User: The target is a phage protein from unclassified Aenigmarchaeota, possibly a single domain of it: MKELIGRLEDEPIKKVKFTRGTVSLEYDGKKLKNRIVIEEHETFVGRWDIDINAVYVDNDLDELDMQAVAVHETIEKYVSQKYDLDPYKEAHYIATVKEREFLKRHRKDWKSHQIKVGKVWRKEAKRTY

The starting design is this nanobody: QVQLQESGGGLVQAGGSLRLSCAASGRTSSIVQVGWFRQAPGKEREFVAAILLSSGRTKYVDSVKGRFTISRDNSKNTVYLEMNSLKPEDTAVYYCGASNSVGRGGPFFVPYNYWGQGTQVTVSS

Backbone model:
């Protein structure tokens, strides 16, 4: 477990592209591709479904922030499913590292991104079931 | 393609206990988490507790912490809600919900796609 997490943390994302509503990238020797679905408010900034080749991103984010979330969800989904990692613990951690890596390459401040993501989440936390 | 069946509701005196069950059938491998919700007459449905099926990690609404326990038996595709020290305020229809989604920012606030029919819990004083 610790050895696997360390390897996945160190594994770089490569060839990240956003084309015609699709995110694609290379990670862990695999080509990963998901349709990006932009949604009205949910109780979260991003999500993925276990049976669907798509990631869902909140419509209240600027384009670069949305792209960072799409990268996060793509990595999280992949490592959760391939390595049976907890999507709210180890997989989430790895996805967050890769999201930060993406933002750094685009010279986007990490804290600024986290604040925007947090504002979207707080708005959505009041939704009624 | 997931069906949920609640059971275990009933009438109990204050201070008593009940165990609710939520049995899942169909494409159960697509379920990430199960939650219990309750709805009293004239009120909105409220979150009670949820469990992540992979890790067993749980979340509870504050009003039930220390009294209610959510658990799972993956071999039976069943999630339980053990309710102890029941109060009249716990009277409601209890629903189980299942989600196939993982949501960043609020893991227990994701959309729930599948719902059971509900089971009545009545706590008399």
């Amino acid at each position: 477990m610790k050895e696997l997490i360390g390897r996945l943390e160190d594994e770089p994302i490569k060839k990240v592209k956003f084309t015609r509503g699709t995110v694609s990238l290379e990670y862990d020797g695999k080509k990963l591709k998901n349709r990006i679905v932009i949604e009205e408010h949910e109780t979260f900034v991003g999500r993925w479904d276990i049976d669907i080749n798509a990631v869902y991103v909140d419509n209240d984010l600027d384009e670069l922030d949305m792209q960072a979330v799409a990268v996060h969800e793509t990595i999280e989904k992949y490592v959760s499913q391939k390595y049976d990692l907890d999507p709210y613990k180890e997989a989430h951690y790895i996805a967050t590292v890769k999201e930060r890596e993406f933002l750094k390459r685009h010279r986007k401040d990490w804290k600024s991104h986290q604040i925007k993501v947090g504002k979207v989440w707080r708005k959505e936390a009041k939704r009624t079931y | 393609q997931v069906q949920l069946q609640e059971s275990g509701g009933g009438l109990v005196q204050a201070g008593g206990s009940l165990r609710l069950s939520c049995a899942a059938s169909g494409r159960t491998s697509s379920i990430v988490q199960v939650g219990w919700f309750r709805q009293a007459p004239g009120k909105e449905r409220e979150f009670v507790a949820a469990i992540l099926l992979s890790s067993g990690r749980t979340k509870y609404v504050d009003s039930v912490k220390g009294r209610f326990t959510i658990s799972r038996d993956n071999s039976k595709n069943t999630v339980y809600l053990e309710m102890n020290s029941l109060k009249p305020e716990d009277t409601a229809v209890y629903y189980c919900g299942a989600s196939n989604s993982v949501g960043r920012g609020g893991p227990f606030f994701v959309p729930y796609n599948y719902w059971g029919q509900g089971t009545q819990v009545t706590v008399s004083s």

How does it sit?

Reply: Mostly through CDR3. With each chain numbered sequentially, not by an antibody scheme, binder Asn100, Val102 and Arg104 form backbone hydrogen bonds along the target's Val45 to Ile50 stretch, largely a strand. Arg104 also reaches toward the target's helices, while CDR2 meets target Asp86 and Tyr88, and the framework touches the target's tail. All structures and changes in binding here are computed predictions, not measurements.

User: What happens with V32M, V102H and G103R? Val32 touches target Ile50, Val102 rests against Trp48, Pro87 and Tyr88, and Gly103's backbone bonds to Tyr88.

Reply: Predicted affinity decreases sharply, and no reliable pose emerges. All three side chains grow, so crowding is plausible, but none can be blamed individually.

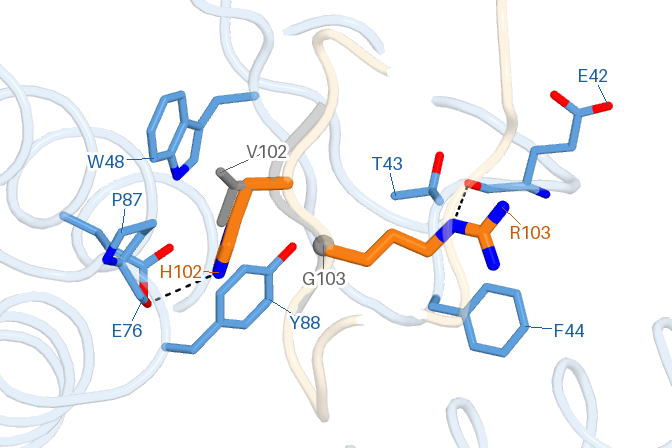
V102H and G103R near target Trp48, Pro87 and Tyr88, with old side chains gray, new ones orange and target residues blue. Here and below, any dashes link polar atoms that lie close in one sampled model; a bond that most other predictions lack is treated as absent in the text.

User: And V102Y with R104Y? Arg104 lies against target Val45, His72 and His92 and forms a salt bridge with Glu99.

Reply: This design is predicted to bind more weakly, and its placement is uncertain. Either ring could be responsible, since they arrive together.

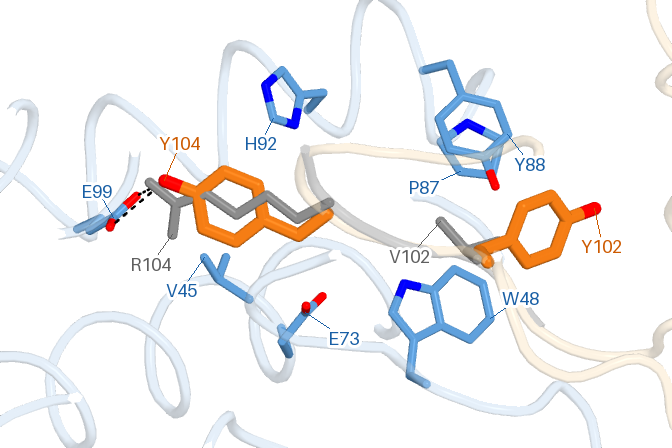
V102Y and R104Y with target Val45, Trp48, Tyr88, His92 and Glu99.

User: What about V102D alone, replacing the valine beside target Trp48, Pro87 and Tyr88?

Reply: That is a large predicted loss, with no dependable pose. Those neighbors are largely nonpolar, so a carboxylate would probably give up its water without finding a partner.

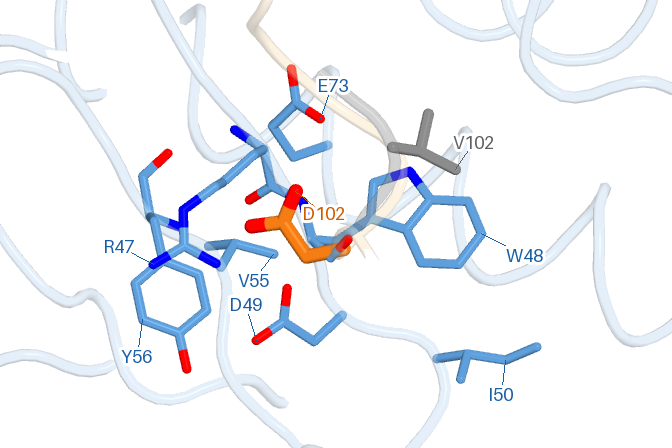
V102D laid onto the earlier design's pose, near target Arg47, Trp48 and Ile50.

User: R104E reverses the charge that pairs with target Glu99. How does it fare?

Reply: The mutation is predicted to be harmful, and the model cannot place the binder with confidence. Glutamate would face an acidic residue, so repulsion is a likely cause.

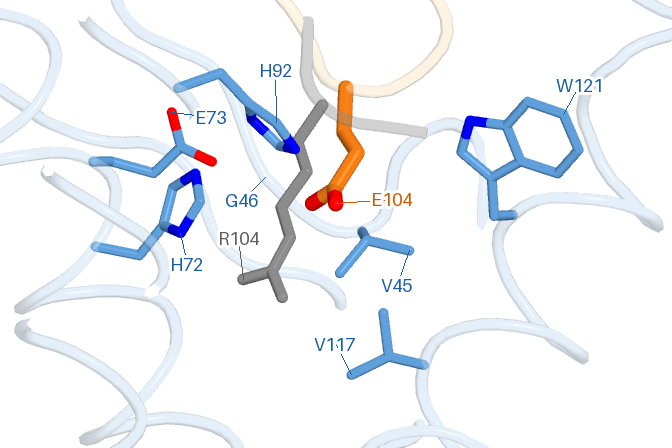
R104E among target Val45, His72, His92 and Trp121.

User: Pro107 leans on target Tyr88. What does P107Y do?

Reply: Predicted affinity is about unchanged, so the starting design remains the baseline. The tyrosine meets target Phe44, Trp121, Glu124 and Ala125, bonding to Ala125's backbone. Target Tyr88 trades its hydrogen bond with binder Gly103 for one with Gln33. The gains and losses may simply cancel.

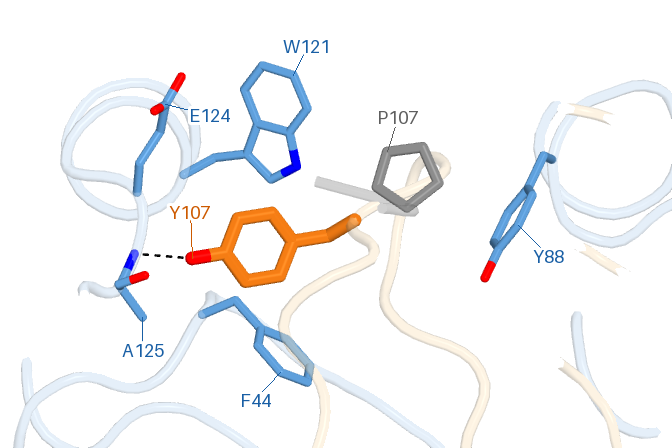
P107Y with target Phe44, Tyr88, Trp121, Glu124 and Ala125.

User: How about V32I, R104Y and G106D? Val32 contacts target Ile50, Arg104 pairs with Glu99, and Gly106 grazes Thr43 and Phe44.

Reply: Predicted affinity increases, and all three carry forward as the baseline. Tyr104 keeps the backbone bonds, hydrogen-bonds to target Glu99, and adds contact with Val69 and Trp121. Ile32 still touches Ile50, Asp106 only brushes Thr43, and some bonds to the target's tail vanish. A ring filling the space by the helices is the likeliest benefit, though it is not isolated. It also suggests that V102Y was the trouble in the earlier pair.

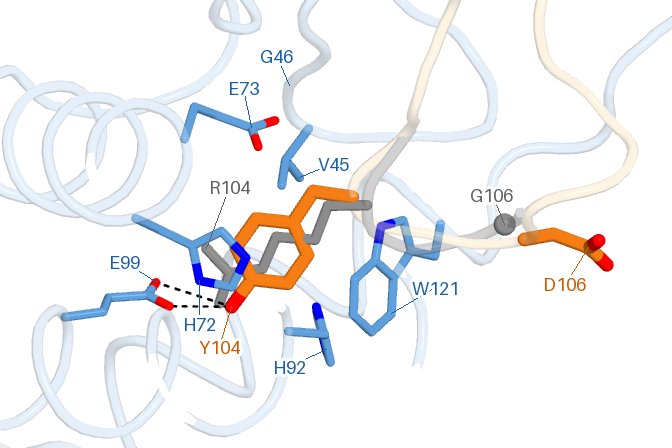
R104Y and G106D with target Val45, His72, His92, Glu99 and Trp121.

User: Consider N100G, V102I and P111A. Asn100 pairs with target Ile50's backbone, Val102 sits against Trp48, and Pro111 touches Phe44.

Reply: The design is predicted to bind far more weakly, without a trustworthy pose. Adding glycine and removing proline may loosen CDR3, and even isoleucine may be too large at 102. These effects cannot be separated.

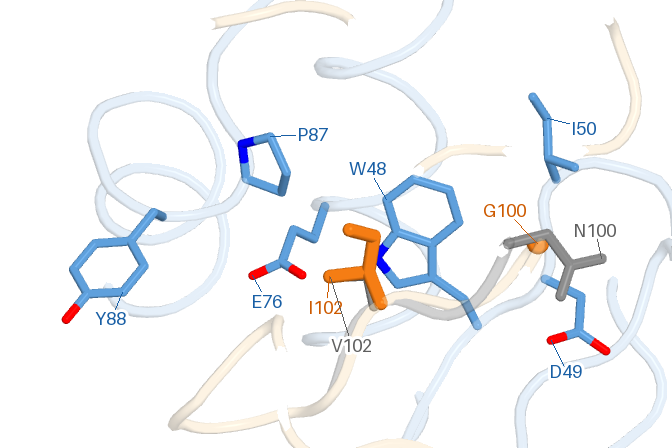
N100G and V102I near target Trp48, Asp49, Ile50 and Tyr88.

User: Phe108 has no lasting contact with the target. Does F108V matter?

Reply: It brings a predicted loss. Val108's backbone bonds to target Tyr129, and binder Arg57 pairs with Asp86, but Tyr104 loses its backbone bond to target Val45 and its packing on Trp121. Phenylalanine may help shape the loop.

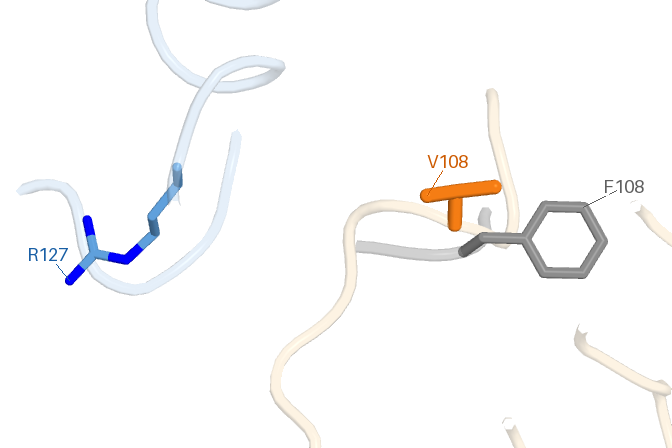
F108V beside target Arg127.

User: What about S55Y, V102M and F108H? Ser55 skims target Asp86, Val102 contacts Trp48, Pro87 and Tyr88, and Phe108 has no steady partner.

Reply: Predicted affinity falls steeply, and no convincing pose is found. A longer residue at 102 again suggests crowding, although the other mutations could contribute.

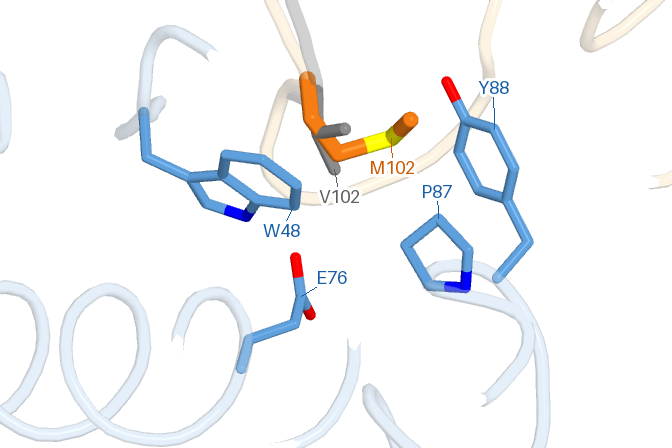
V102M with target Trp48, Glu76, Pro87 and Tyr88.

User: And G105H with F108Y? Gly105 lightly touches target Thr43, Phe44 and Trp121, while Phe108 stays largely clear.

Reply: Together they are predicted to be harmful. His105 settles against target Trp121 and Tyr108 grazes Tyr129, but Tyr104 loses its hold on target His92 and Val45's backbone. Binder Arg27 also loses a salt bridge to Asp51. The loop seems to shift at Tyr104's expense.

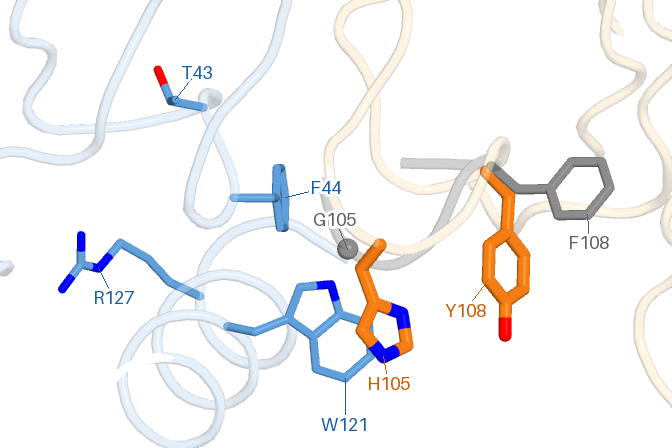
G105H and F108Y with target Thr43, Phe44, Trp121 and Arg127.

User: Phe109 rests on target Thr43. What comes of F109P?

Reply: It is predicted to be harmless, with no gain, so the baseline stays. Pro109 meets target Phe44 and Trp121, and binder Val110's backbone bonds to Tyr129. These may offset the contacts that Tyr104 gives up with target Val45, His92 and Trp121.

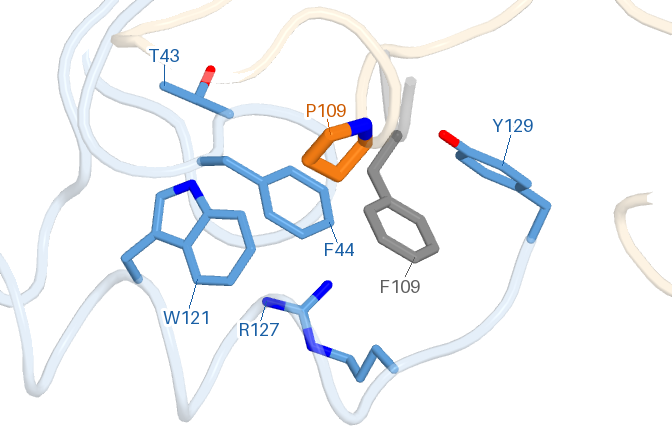
F109P with target Thr43, Phe44, Trp121 and Tyr129.

User: How do S54N, V102W and D106Y do? Ser54 hydrogen-bonds to target Asp86, Val102 lies against Trp48, and Asp106 brushes Thr43.

Reply: The predicted loss is large, and the pose is unresolved. Tryptophan probably cannot fit at 102 while the backbone stays paired with the target strand, but it is not tested alone.

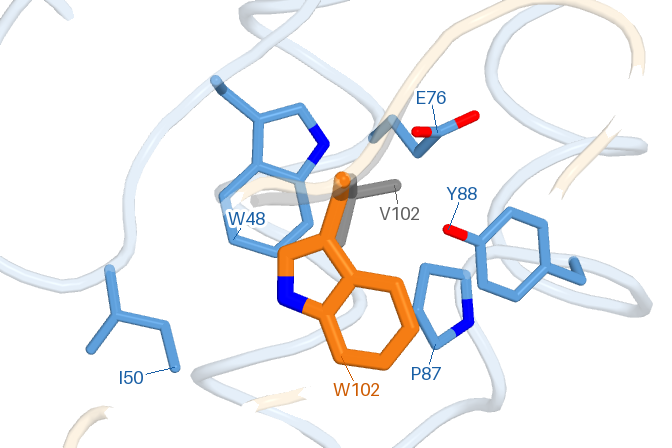
V102W near target Trp48, Ile50, Pro87 and Tyr88.

User: In this baseline, Tyr112 makes no consistent target contact. What about Y112Q?

Reply: Predicted affinity decreases. Gln112 only grazes target Tyr129, and although binder Phe109 reaches Ala125, Tyr104 loses contacts with target Val45, His92 and Trp121. The ring may support CDR3, but F109P shows similar losses at no predicted cost, so contacts explain this only partly.

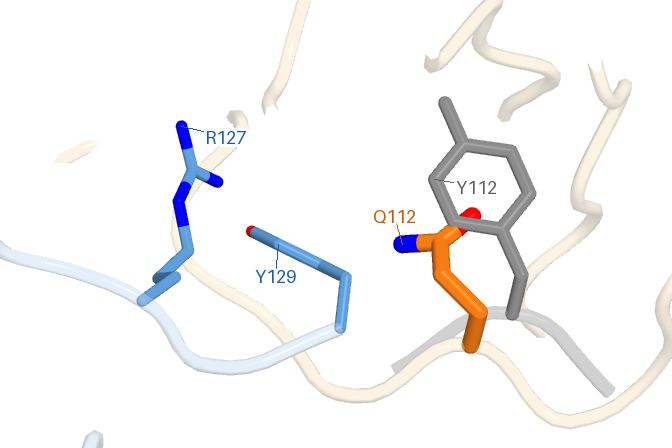
Y112Q beside target Arg127 and Tyr129.

User: Gly103 bonds to target Tyr88 through its backbone. What does G103A do?

Reply: It gives a predicted gain and joins the baseline. Ala103 keeps that bond and adds contact with target Phe44. Elsewhere, binder Tyr112 meets Tyr129 and Ile32 leaves Ile50. The methyl probably fills a small nonpolar gap and may also stiffen the loop.

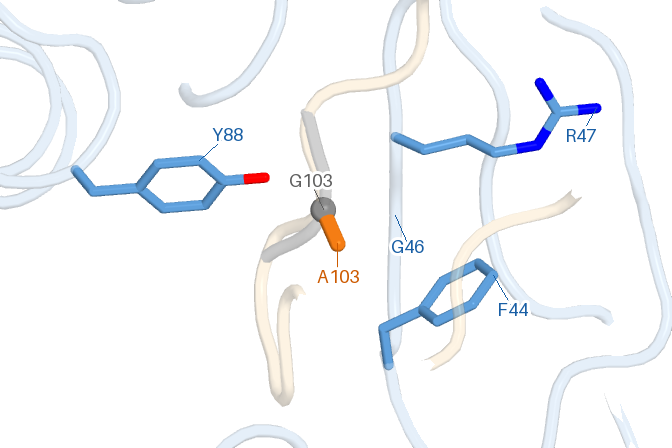
G103A with target Phe44, Gly46, Arg47 and Tyr88.

User: What about A103S with P111Y? Ala103 touches target Phe44, and Pro111 now rests on Arg47.

Reply: This pair is predicted to bind much more weakly. Ser103 keeps the Tyr88 bond but loses Phe44, while Tyr111 lies against target Glu42 and Arg47. Binder Asn100 and Tyr104 also shed contacts. A hydroxyl may suit that gap poorly, or losing proline may reshape the loop.

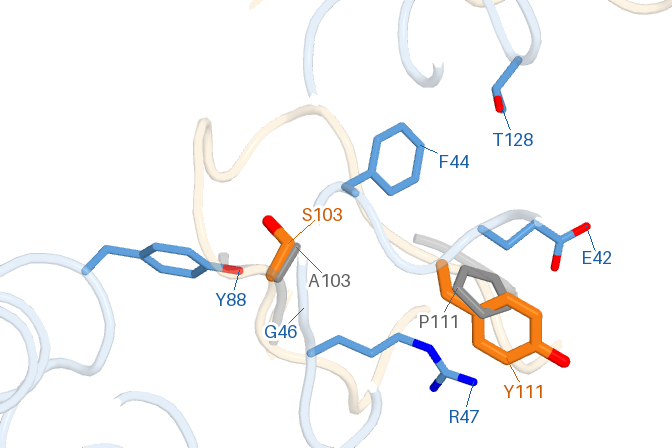
A103S and P111Y with target Glu42, Phe44, Arg47 and Tyr88.

User: And N100Y with V102A? Asn100 touches target Asp49 and bonds to Ile50's backbone, while Val102 contacts Trp48, Pro87 and Tyr88.

Reply: The design is predicted to bind more tightly and becomes the baseline. Tyr100 keeps the backbone pairing and spreads over target Ile50 and Asp51. Ala102 retains all of valine's partners, and binder Ile32 and Asn113 reach target Trp48 and Asp49, respectively. The ring may add packing while alanine eases a tight fit, though the credit cannot be divided.

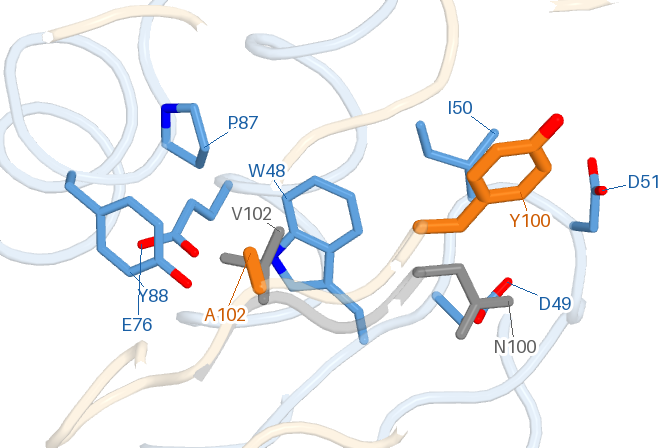
N100Y and V102A with target Trp48, Ile50, Asp51, Pro87 and Tyr88.

User: Ser101 hydrogen-bonds to target Asp49. How does S101N fare?

Reply: It is predicted to be helpful and is kept in the baseline. Asn101 bonds to both target Arg47 and Asp49, and packs against the latter. An amide can donate and accept hydrogen bonds with more reach than serine, which likely suits these oppositely charged neighbors.

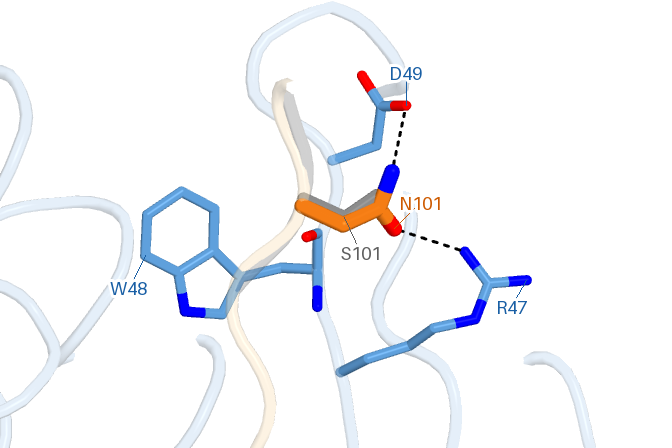
S101N with target Arg47, Trp48 and Asp49.

User: Ser30 in CDR1 just grazes target Ile50. What about S30W?

Reply: Predicted affinity holds about level, so the mutation is not kept. Trp30 covers target Ile50 and Asp51, while Tyr104 loses contact with Trp121. More packing at this edge apparently adds little overall.

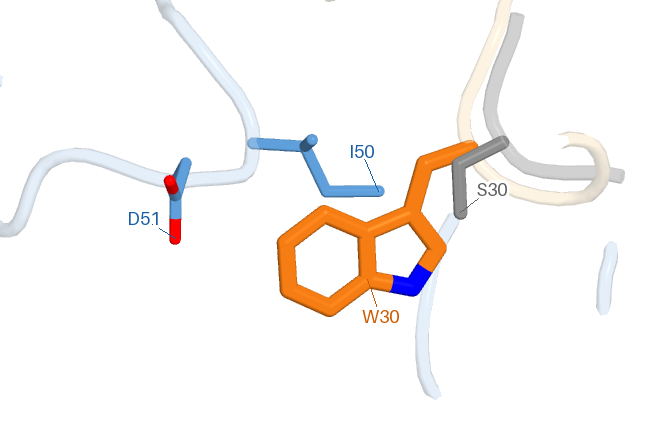
S30W beside target Ile50 and Asp51.

User: Which design is best overall?

Reply: The one with V32I, N100Y, S101N, V102A, G103A, R104Y and G106D. It has a confidently modelled interface and is predicted to bind far more tightly than the start: QVQLQESGGGLVQAGGSLRLSCAASGRTSSIIQVGWFRQAPGKEREFVAAILLSSGRTKYVDSVKGRFTISRDNSKNTVYLEMNSLKPEDTAVYYCGASYNAAYGDPFFVPYNYWGQGTQVTVSS

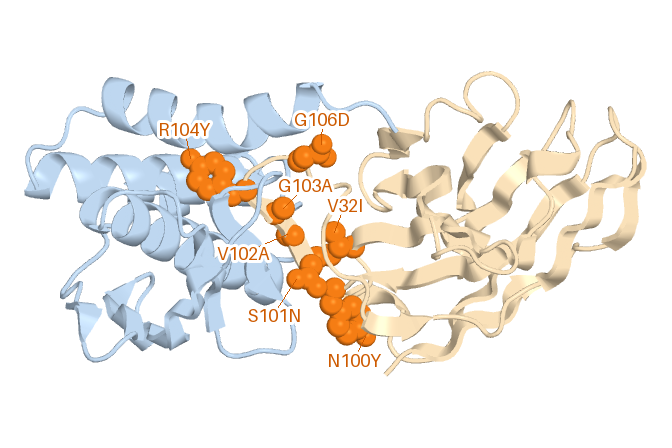
The final complex, with the target pale blue, the binder pale orange and side chains that differ from the start as orange spheres.

User: So what does this target want from a binder?

Reply: The predictions favor an interface carried by binder positions 100 to 104, with their backbone paired along target Val45 to Ile50. They favor tyrosine at 100 over target Ile50 and Asp51, asparagine at 101 between Arg47 and Asp49, a small nonpolar residue at 102 against Trp48, Pro87 and Tyr88, and alanine at 103 beside Phe44. At 104 they favor tyrosine, packing among the target's helices and bonding to Glu99. Only the choices at 101 and 103 show a predicted gain on their own.

They argue against acidic residues at 102 or 104, and against anything larger than valine at 102, though those larger residues always come with other mutations. They also favor keeping Phe108 and Tyr112, which may support the loop, and probably Pro111. New contacts at binder positions 30, 107 and 109 bring no predicted gain, so preserving the fit of the central stretch appears to matter more than adding contacts around it.